# Side-chain changes in a minibinder against a bacterial SH3 domain protein

The target is a bacterial dipeptidyl-peptidase SH3 domain-containing protein from Alphaproteobacteria.

Target sequence: MLAMTGPSVSADPGCLPVRGDLAHIKLAGRYFVPHYAVPMPRALKSGAILRVFGRDDAEVIADLPAGETFNVLDIAGKWSWGQLGEDGAVGYVALSDLEAA

Starting minibinder: HHKESEEEILREIREFLEAIIEELEELVREEGDEDRETVMRAFNALFYRANRFLLEKAKQSEEAYELAQEFFIRFREIYERFFARRSSQ

Structure prediction before any mutation:
């Protein structure tokens, strides 16, 4: 696995909301990327699963607590990409596992 | 020597981004206690336009890169002022 380019000696890749050319706006001034996103908070349904990629057969990172906030940064197809809470794990969650706004 | 061209680029960047800032501030003021998801989607659309414009312009000079960074920090400050507190409210 190749390390991410661009960021300096960052500590925690699993909780750093940066993906290719996109980052959470909170990282402006610290990480330079072409695009920044504002999070859209959504509550997690029971049984939500955090995955490495937006696919049903993707490796599972974690089972997520119901009722907690998933901060959505991007949506593609049936998948969202975002961060659990303000500083939690980053990854993909199925849109069907998110409560409606 | 591209002093005049660089000055025009910086002026264009400043004018465009200040207009985006004004739209963001007005959007947030006008929406008051309206549907926050609608406001966030509009915010993201304006943010995307700013990102795309800066990507094209900031590559043309070092001063343009610095100005772009300043504006992303201002965008972050608007986000933090308006949206960061809502998770508990």
């Amino acid at each position: 696995m190749l390390a991410m380019t661009g960021p300096s000696v960052s500590a925690d890749p699993g909780c750093l909301p940066v993906r290719g050319d996109l980052a959470h706006i909170k990282l402006a001034g610290r990480y330079f990327v072409p695009h920044y996103a504002v999070p859209m908070p959504r509550a997690l349904k029971s049984g939500a699963i955090l995955r490495v990629f937006g696919r049903d057969d993707a490796e599972v990172i974690a089972d997520l607590p119901a009722g907690e906030t998933f901060n959505v940064l991007d949506i593609a197809g049936k998948w969202s990409w975002g961060q659990l809470g303000e500083d939690g794990a980053v990854g993909y969650v199925a849109l069907s596992d998110l409560e409606a706004a | 020597h591209h002093k005049e061209s660089e000055e025009e680029i910086l002026r264009e960047i400043r004018e465009f981004l200040e207009a985006i800032i004004e739209e963001l501030e007005e959007l947030v003021r006008e929406e008051g206690d309206e549907d926050r998801e609608t406001v966030m989607r509009a915010f993201n659309a304006l943010f995307y336009r700013a990102n795309r414009f800066l990507l094209e312009k900031a590559k043309q000079s070092e001063e343009a890169y610095e100005l772009a960074q300043e504006f992303f920090i201002r965008f972050r400050e608007i986000y933090e002022r308006f949206f960061a507190r809502r998770s508990s409210q």

All structures and effects on binding described here are computed predictions, not measurements.

## Step 1: Position 76

The template, meaning the best design so far, is initially the starting minibinder. The first mutation is Arg76 to Asn, in its third helix. The arginine lies against target Ile25, Lys26 and Ala28 and hydrogen-bonds to the Ala28 backbone.

The variant comes out behind in the prediction, with no reliable placement on the target. Asparagine may be too short to cover this patch.

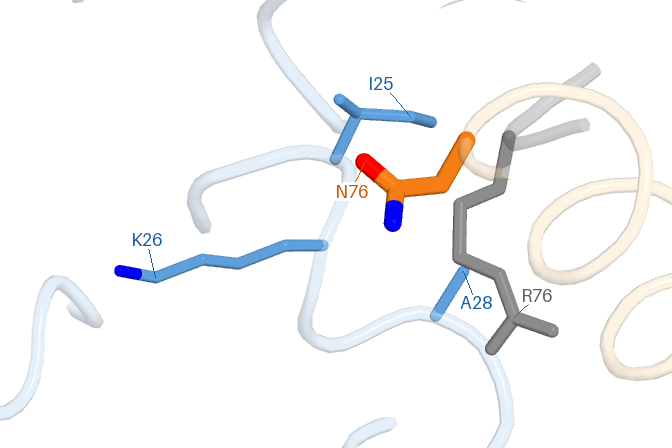
Arg76 to Asn beside Ile25, Lys26 and Ala28, with the old side chain in gray, the new one in orange and target residues in blue. Dashes in these pictures mark polar contacts in a single prediction; only those that persist from model to model count as bonds in the text.

## Step 2: Positions 37 and 76

Binder Glu37 to Met is paired with Arg76 to Lys. Glu37, in helix 2, only grazes target Ala101, while Arg76 covers the target's Ile25 patch.

The pair is predicted to be deleterious, and the docking is uncertain. Lysine keeps the charge but lacks arginine's flat guanidinium group, which may matter, though Met37 could also be responsible.

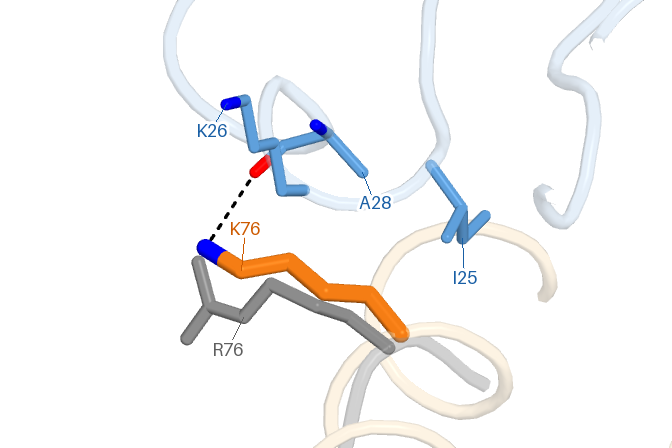
Arg76 to Lys near target Ile25, Lys26 and Ala28.

## Step 3: Positions 65 and 69

The mutations are Tyr65 to Lys and Gln69 to Ile. Both original residues sit in binder helix 3 and just reach Phe32, in a target loop.

This design falls behind in the prediction and has no trustworthy binding mode. Such faint original contacts do little to explain why.

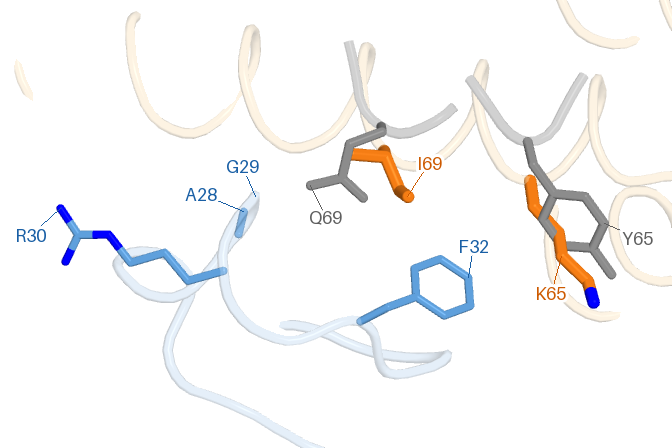
Gln69 to Ile and Tyr65 to Lys near target Gly29, Arg30 and Phe32.

## Step 4: Positions 37 and 86

Binder Glu37 to Ile accompanies Arg86 to Tyr. The glutamate brushes target Ala101, and the arginine, at the end of helix 3, has no consistent partner.

The predicted effect is deleterious, and the complex cannot be modelled with confidence. Both mutations trade a charge for a more hydrophobic group, but the contacts offer no clear cause.

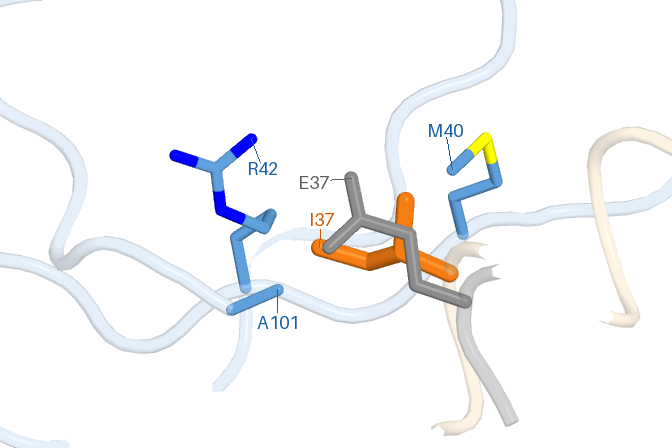
Glu37 to Ile near target Met40, Arg42 and Ala101, with the variant laid onto the earlier design's pose.

## Step 5: Positions 72, 73 and 79

Helix 3 receives Phe72 to Leu, Ile73 to Thr and Tyr79 to Asp. Phe72 rests on target Tyr36, Ile73 on Gly29, and Tyr79 on His24, Ile25, Val38 and Pro39.

The variant comes out behind, without a dependable predicted pose. All three mutations shrink the side chain, and aspartate puts a charge where a ring covered largely nonpolar surface. Any of these could contribute.

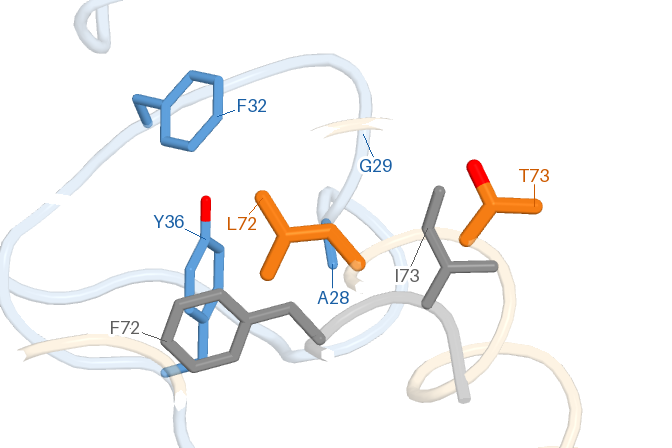
Phe72 to Leu and Ile73 to Thr among target Ala28, Gly29, Phe32 and Tyr36.

## Step 6: Positions 40 and 76

This step combines Met40 to Val with Arg76 to Tyr. The binder's Met40, in helix 2, meets the target's own Met40 and Pro41. Arg76 hydrogen-bonds to the target's Ala28 backbone.

Together they are predicted to be deleterious, and the binder's placement is unresolved. Valine is shorter than methionine and less suited to a helix, while tyrosine may not reproduce arginine's hydrogen bond.

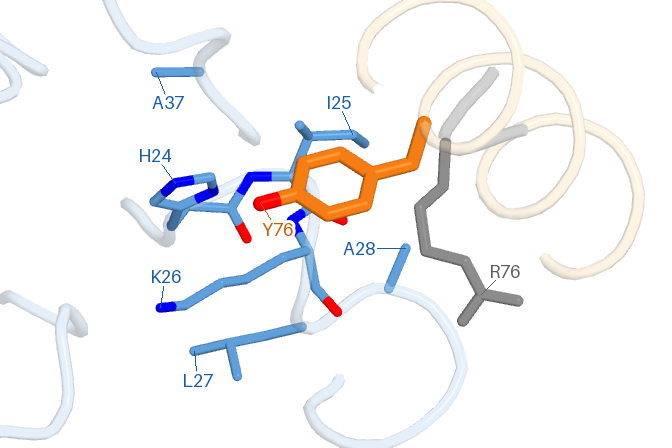
Arg76 to Tyr near target His24, Ile25, Lys26 and Ala28, with the variant overlaid on the earlier design's pose.

## Step 7: Positions 40, 51 and 76

Here the binder carries Met40 to Glu, Asn51 to Ser and Arg76 to Tyr. Asn51, in helix 2, hydrogen-bonds to the backbone of target Tyr36. The methionine and arginine cover the target's Met40 and Ile25 patches, respectively.

The prediction puts this combination behind, again with no settled pose. Two backbone hydrogen bonds are at risk and an acid faces nonpolar surface, so the cause cannot be singled out.

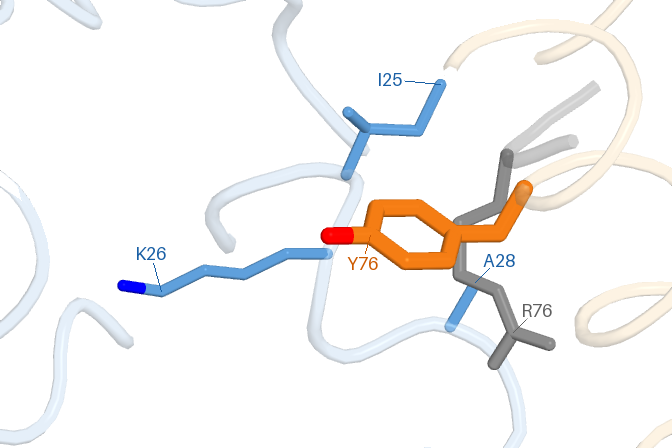
Arg76 to Tyr beside target Ile25, Lys26 and Ala28.

## Step 8: Positions 37, 73 and 76

Glu37 to Asp, Ile73 to Met and Arg76 to Tyr enter the binder together. Glu37 skims target Ala101, while Ile73 and Arg76 lie against target Gly29 and Ala28, respectively.

The set is predicted to be deleterious and yields no credible docking. Changing residues on neighboring helical turns may disturb the fit against this target loop.

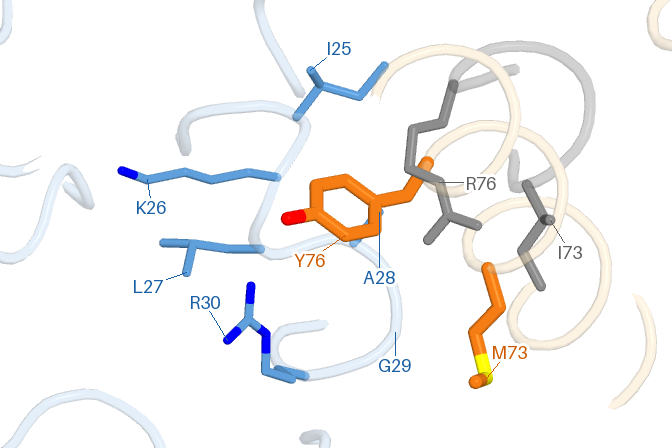
Arg76 to Tyr and Ile73 to Met along target Ile25 through Arg30.

## Step 9: Positions 37, 40 and 79

The binder mutations are Glu37 to Asp, Met40 to Ala and Tyr79 to Phe. The old residues lie near target Ala101, on Met40 and Pro41, and across His24, Ile25, Val38 and Pro39, respectively.

This variant also comes out behind in the prediction, its orientation uncertain. Alanine removes most of a packing side chain and phenylalanine removes a hydroxyl; either loss might count.

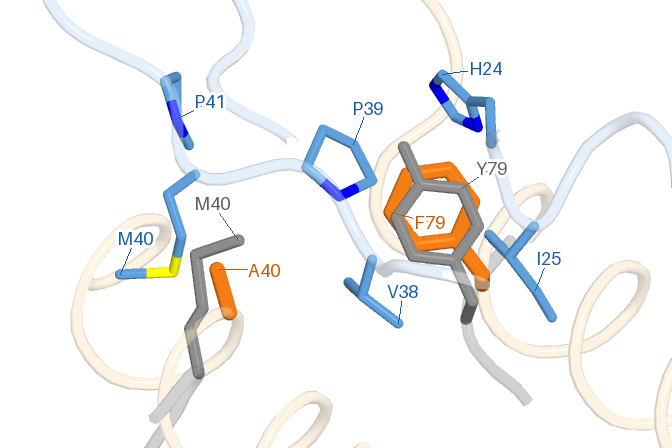
Tyr79 to Phe and Met40 to Ala near target His24, Ile25 and Val38 through Pro41.

## Step 10: Positions 65, 76 and 86

Binder helix 3 takes Tyr65 to Glu, Arg76 to His and Arg86 to Gln. Tyr65 grazes target Phe32, Arg76 covers Ile25, Lys26 and Ala28, and Arg86 makes no lasting contact.

A deleterious effect is predicted, with no well-defined complex. Position 76 has the most contact to lose, but the shift toward negative charge could also matter. The starting design remains the template.

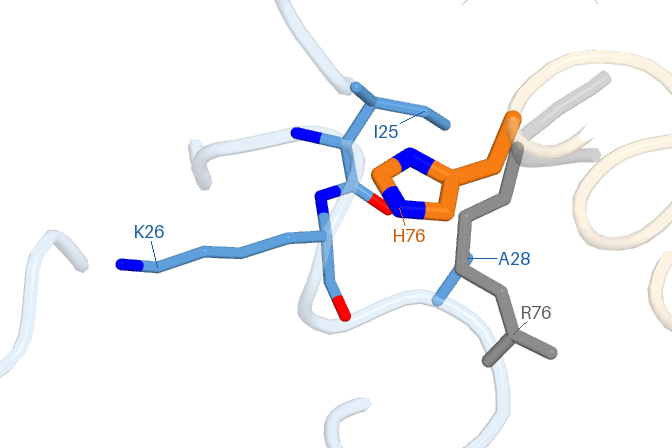
Arg76 to His near target Ile25, Lys26 and Ala28, with the variant placed on the earlier design's pose.

## Step 11: Position 47

The single mutation is Phe47 to Leu, in binder helix 2. The phenylalanine sits against target Ile25 and Tyr36.

The variant comes out far ahead in the prediction and becomes the template. Leucine keeps those contacts and adds target Ala37. The site seems to suit a compact hydrophobic group, which probably lets the helix seat better than a rigid ring does.

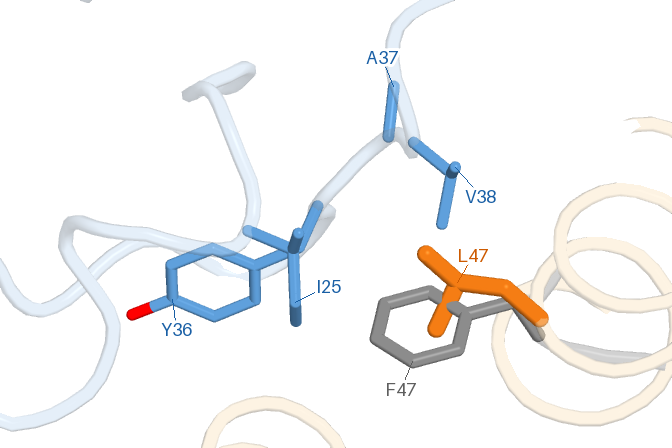
Phe47 to Leu among target Ile25, Tyr36, Ala37 and Val38.

## Step 12: Positions 55 and 73

Leu55 to Asn, in helix 2, is paired with Ile73 to Leu. In the new template, binder Leu55 rests on target His35 and Ile73 on Gly29.

The pair is predicted to be neutral and is not kept. Asn55 only brushes His35, and Leu73 only brushes Ala28 and Gly29. Elsewhere, binder Leu47 reaches target Val38 and Asn51 hydrogen-bonds to His35, while binder Arg76 nears the like-charged target Arg30. Gains and losses may cancel.

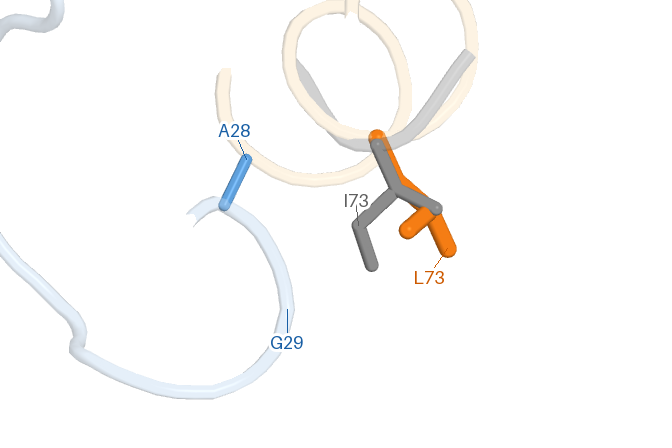
Ile73 to Leu beside target Ala28 and Gly29.

## Step 13: Position 76

Binder Arg76 to Tyr is now made alone. The arginine still contacts target Ile25, Lys26 and Ala28, with its hydrogen bond to the Ala28 backbone.

The mutation is predicted to be strongly deleterious, so the template stands. Tyrosine keeps Ile25 and Lys26 but loses Ala28 entirely. Binder Phe72 gains target Ile25, whereas Tyr79 loses it and Phe43 leaves target Val38. With these neighbors, the ring apparently unsettles the packing and nothing makes up for the lost Ala28 contact.

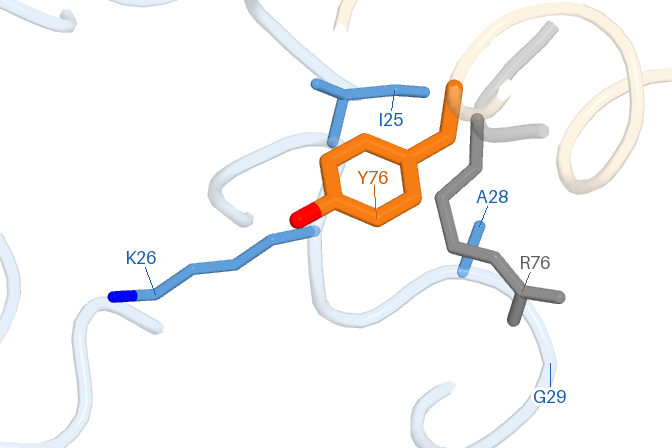
Arg76 to Tyr near target Ile25, Lys26, Ala28 and Gly29.

## Step 14: Positions 40 and 55

Helix 2 receives Met40 to Leu and Leu55 to Tyr. The binder's methionine lies across target Val38, Pro39 and Met40, and its leucine touches His35.

This design comes out ahead in the prediction and is the new template. Leu40 settles on target Met40 and Pro41, and Tyr55 stays against His35. Leucine is less flexible than methionine, and tyrosine offers the histidine a broader face. Either could explain the gain.

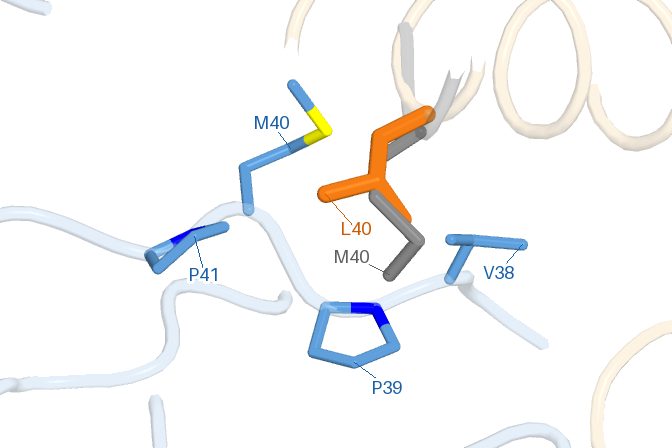
Met40 to Leu against target Val38, Pro39, Met40 and Pro41.

## Step 15: Positions 37 and 69

The mutations are Glu37 to Tyr and Gln69 to Asn. Binder Glu37 now forms a salt bridge with target Arg42 and contacts Ala101, while Gln69 leans on target Phe32.

The predicted effect is neutral, and the template is unchanged. Tyr37 gives up the salt bridge but covers target Met40, Pro41 and Ala101, and Asn69 retains Phe32. Binder Arg41 also leaves the like-charged target Arg42. Added packing and less repulsion plausibly offset the lost ion pair.

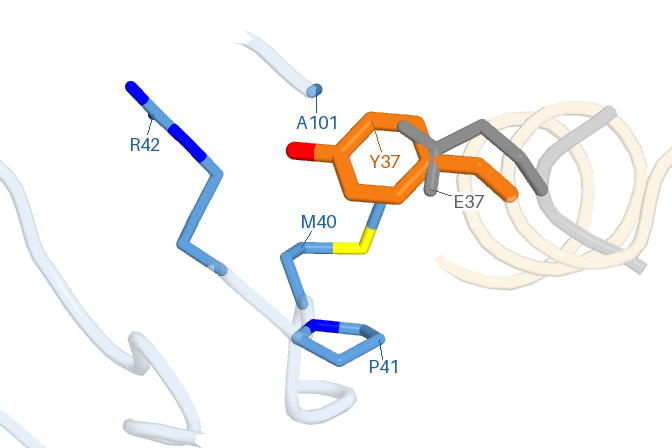
Glu37 to Tyr near target Met40, Pro41, Arg42 and Ala101.

## Step 16: Position 72

Binder Phe72 to Tyr adds a hydroxyl to the ring that rests on target Tyr36.

The variant comes out level in the prediction and is not adopted. Tyr72 makes the same contact, suggesting that the hydroxyl fits but has little to do here.

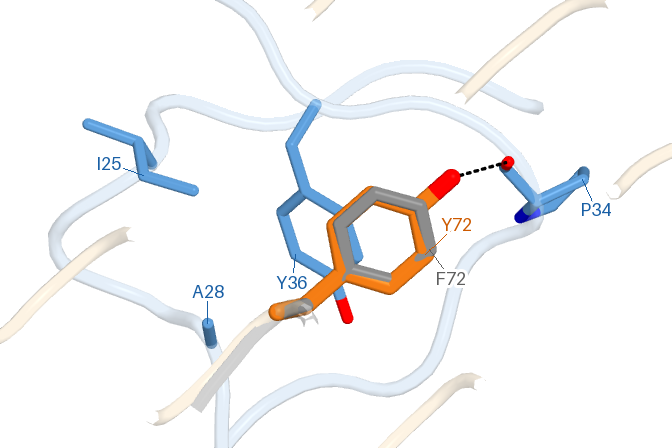
Phe72 to Tyr among target Ile25, Ala28, Pro34 and Tyr36.

## Step 17: Position 40

The binder's Leu40, which contacts target Met40 and Pro41, is the next site: Leu40 to Lys.

This mutation is predicted to be neutral, and leucine stays. Lysine lies on target Val38 and Met40, probably using its hydrocarbon stem. Binder Asn44 gains target Met40, Leu47 gains Val38, and Gln69 hydrogen-bonds to the Val33 backbone. Binder Phe43 loses Val38, and target Arg42 loses both its salt bridge and its like-charged neighbor. These shifts appear to balance.

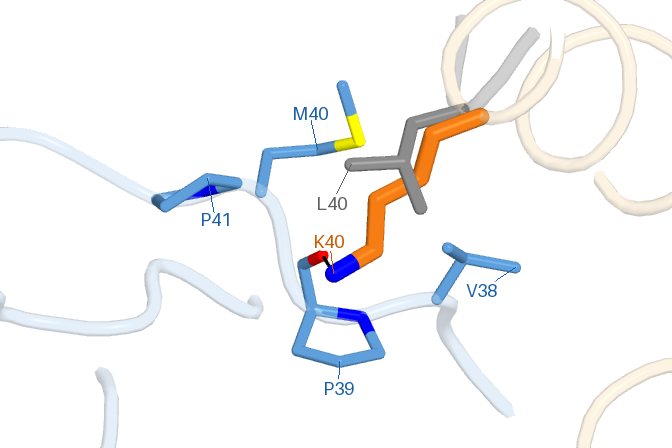
Leu40 to Lys beside target Val38, Pro39, Met40 and Pro41.

## Step 18: Positions 55 and 75

Tyr55 to Met is combined with Phe75 to Leu. Binder Tyr55 lies on target His35, and Phe75, in helix 3, spans target Ile25 and Val38.

The pair falls behind in the prediction and is dropped. Met55 barely reaches His35, while Leu75 loses Val38 and only skims Ile25. Binder Phe83 picks up target Glu86, apparently too little to compensate. Both rings may supply useful reach, although their contributions are not separated.

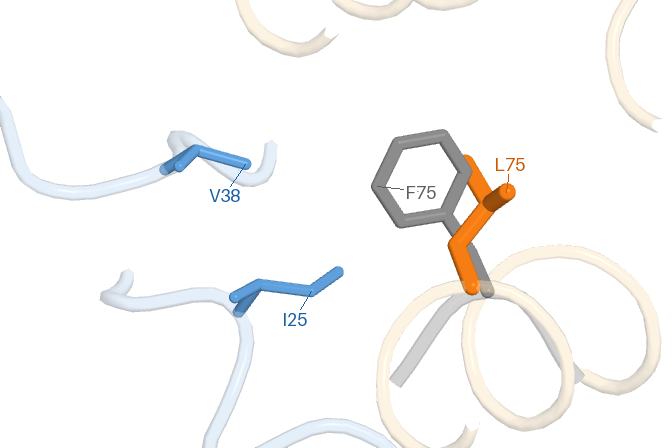
Phe75 to Leu near target Ile25 and Val38.

## Step 19: Positions 51, 72 and 76

The binder takes Asn51 to Ser, Phe72 to Tyr and Arg76 to Tyr. Asn51 touches target His35 and hydrogen-bonds to the Tyr36 backbone. Phe72 rests on Tyr36, and Arg76 contacts Ile25 and Lys26 while bonding to the Ala28 backbone.

The combination is predicted to be beneficial and becomes the template. Ser51 hydrogen-bonds to target His35, Tyr72 spreads over Ile25, Ala28 and Tyr36, and Tyr76 covers His24, Ile25 and Lys26. Binder Asn44 shifts its packing from target Val38 to Ala37, Tyr48 gains His35, and Tyr55 gains Phe32. Binder Gln69 leaves Phe32, and Leu40 leaves Pro41.

Alone, Tyr72 is neutral and Tyr76, on an earlier template, is strongly deleterious in the prediction. Here Tyr72 may cover the Ala28 surface that Tyr76 vacates, while the smaller serine may permit repacking. The credit belongs to the combination.

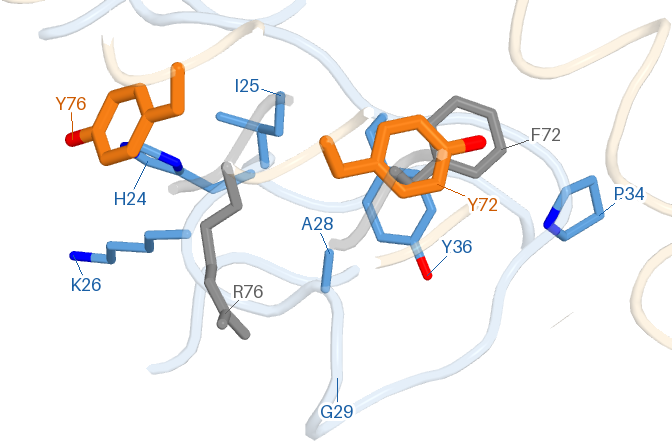
Arg76 to Tyr and Phe72 to Tyr near target His24, Ile25, Lys26, Ala28 and Tyr36.

## What the predictions favor

The best design is the product of step 19, far ahead of the start and with a confidently predicted interface. It carries Met40 to Leu, Phe47 to Leu, Asn51 to Ser, Leu55 to Tyr, Phe72 to Tyr and Arg76 to Tyr.

Final sequence: HHKESEEEILREIREFLEAIIEELEELVREEGDEDRETVLRAFNALLYRASRFLYEKAKQSEEAYELAQEFYIRFYEIYERFFARRSSQ

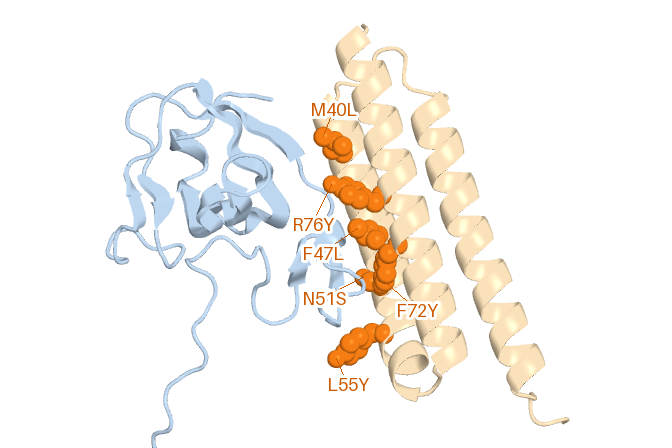
The final complex, with the target in pale blue, the binder in pale orange and side chains that differ from the start as orange spheres.

The predictions favor nonpolar cover from binder helices 2 and 3 over target Ile25, Tyr36, Ala37 and Val38. The clearest preference is leucine over phenylalanine at binder position 47. Around it, the favored design has aromatic rings at 72, 75, 76 and 79, with Tyr79 also hydrogen-bonding to the target's Pro39 backbone.

Small polar residues supply further hydrogen bonds, from binder Ser51 to target His35 and from Asn44 to the Val38 backbone. Binder Tyr55 covers the target loop from Phe32 to Pro34. The other end is more forgiving: leucine or lysine serves at binder position 40, and the salt bridge from binder Glu37 to target Arg42 appears replaceable.

The predictions argue against shrinking several aromatic side chains together, as at 55 and 75, and against replacing binder Arg76 in isolation. They favor tyrosine there only in the company of Ser51 and Tyr72, in a design that keeps target Ala28 covered.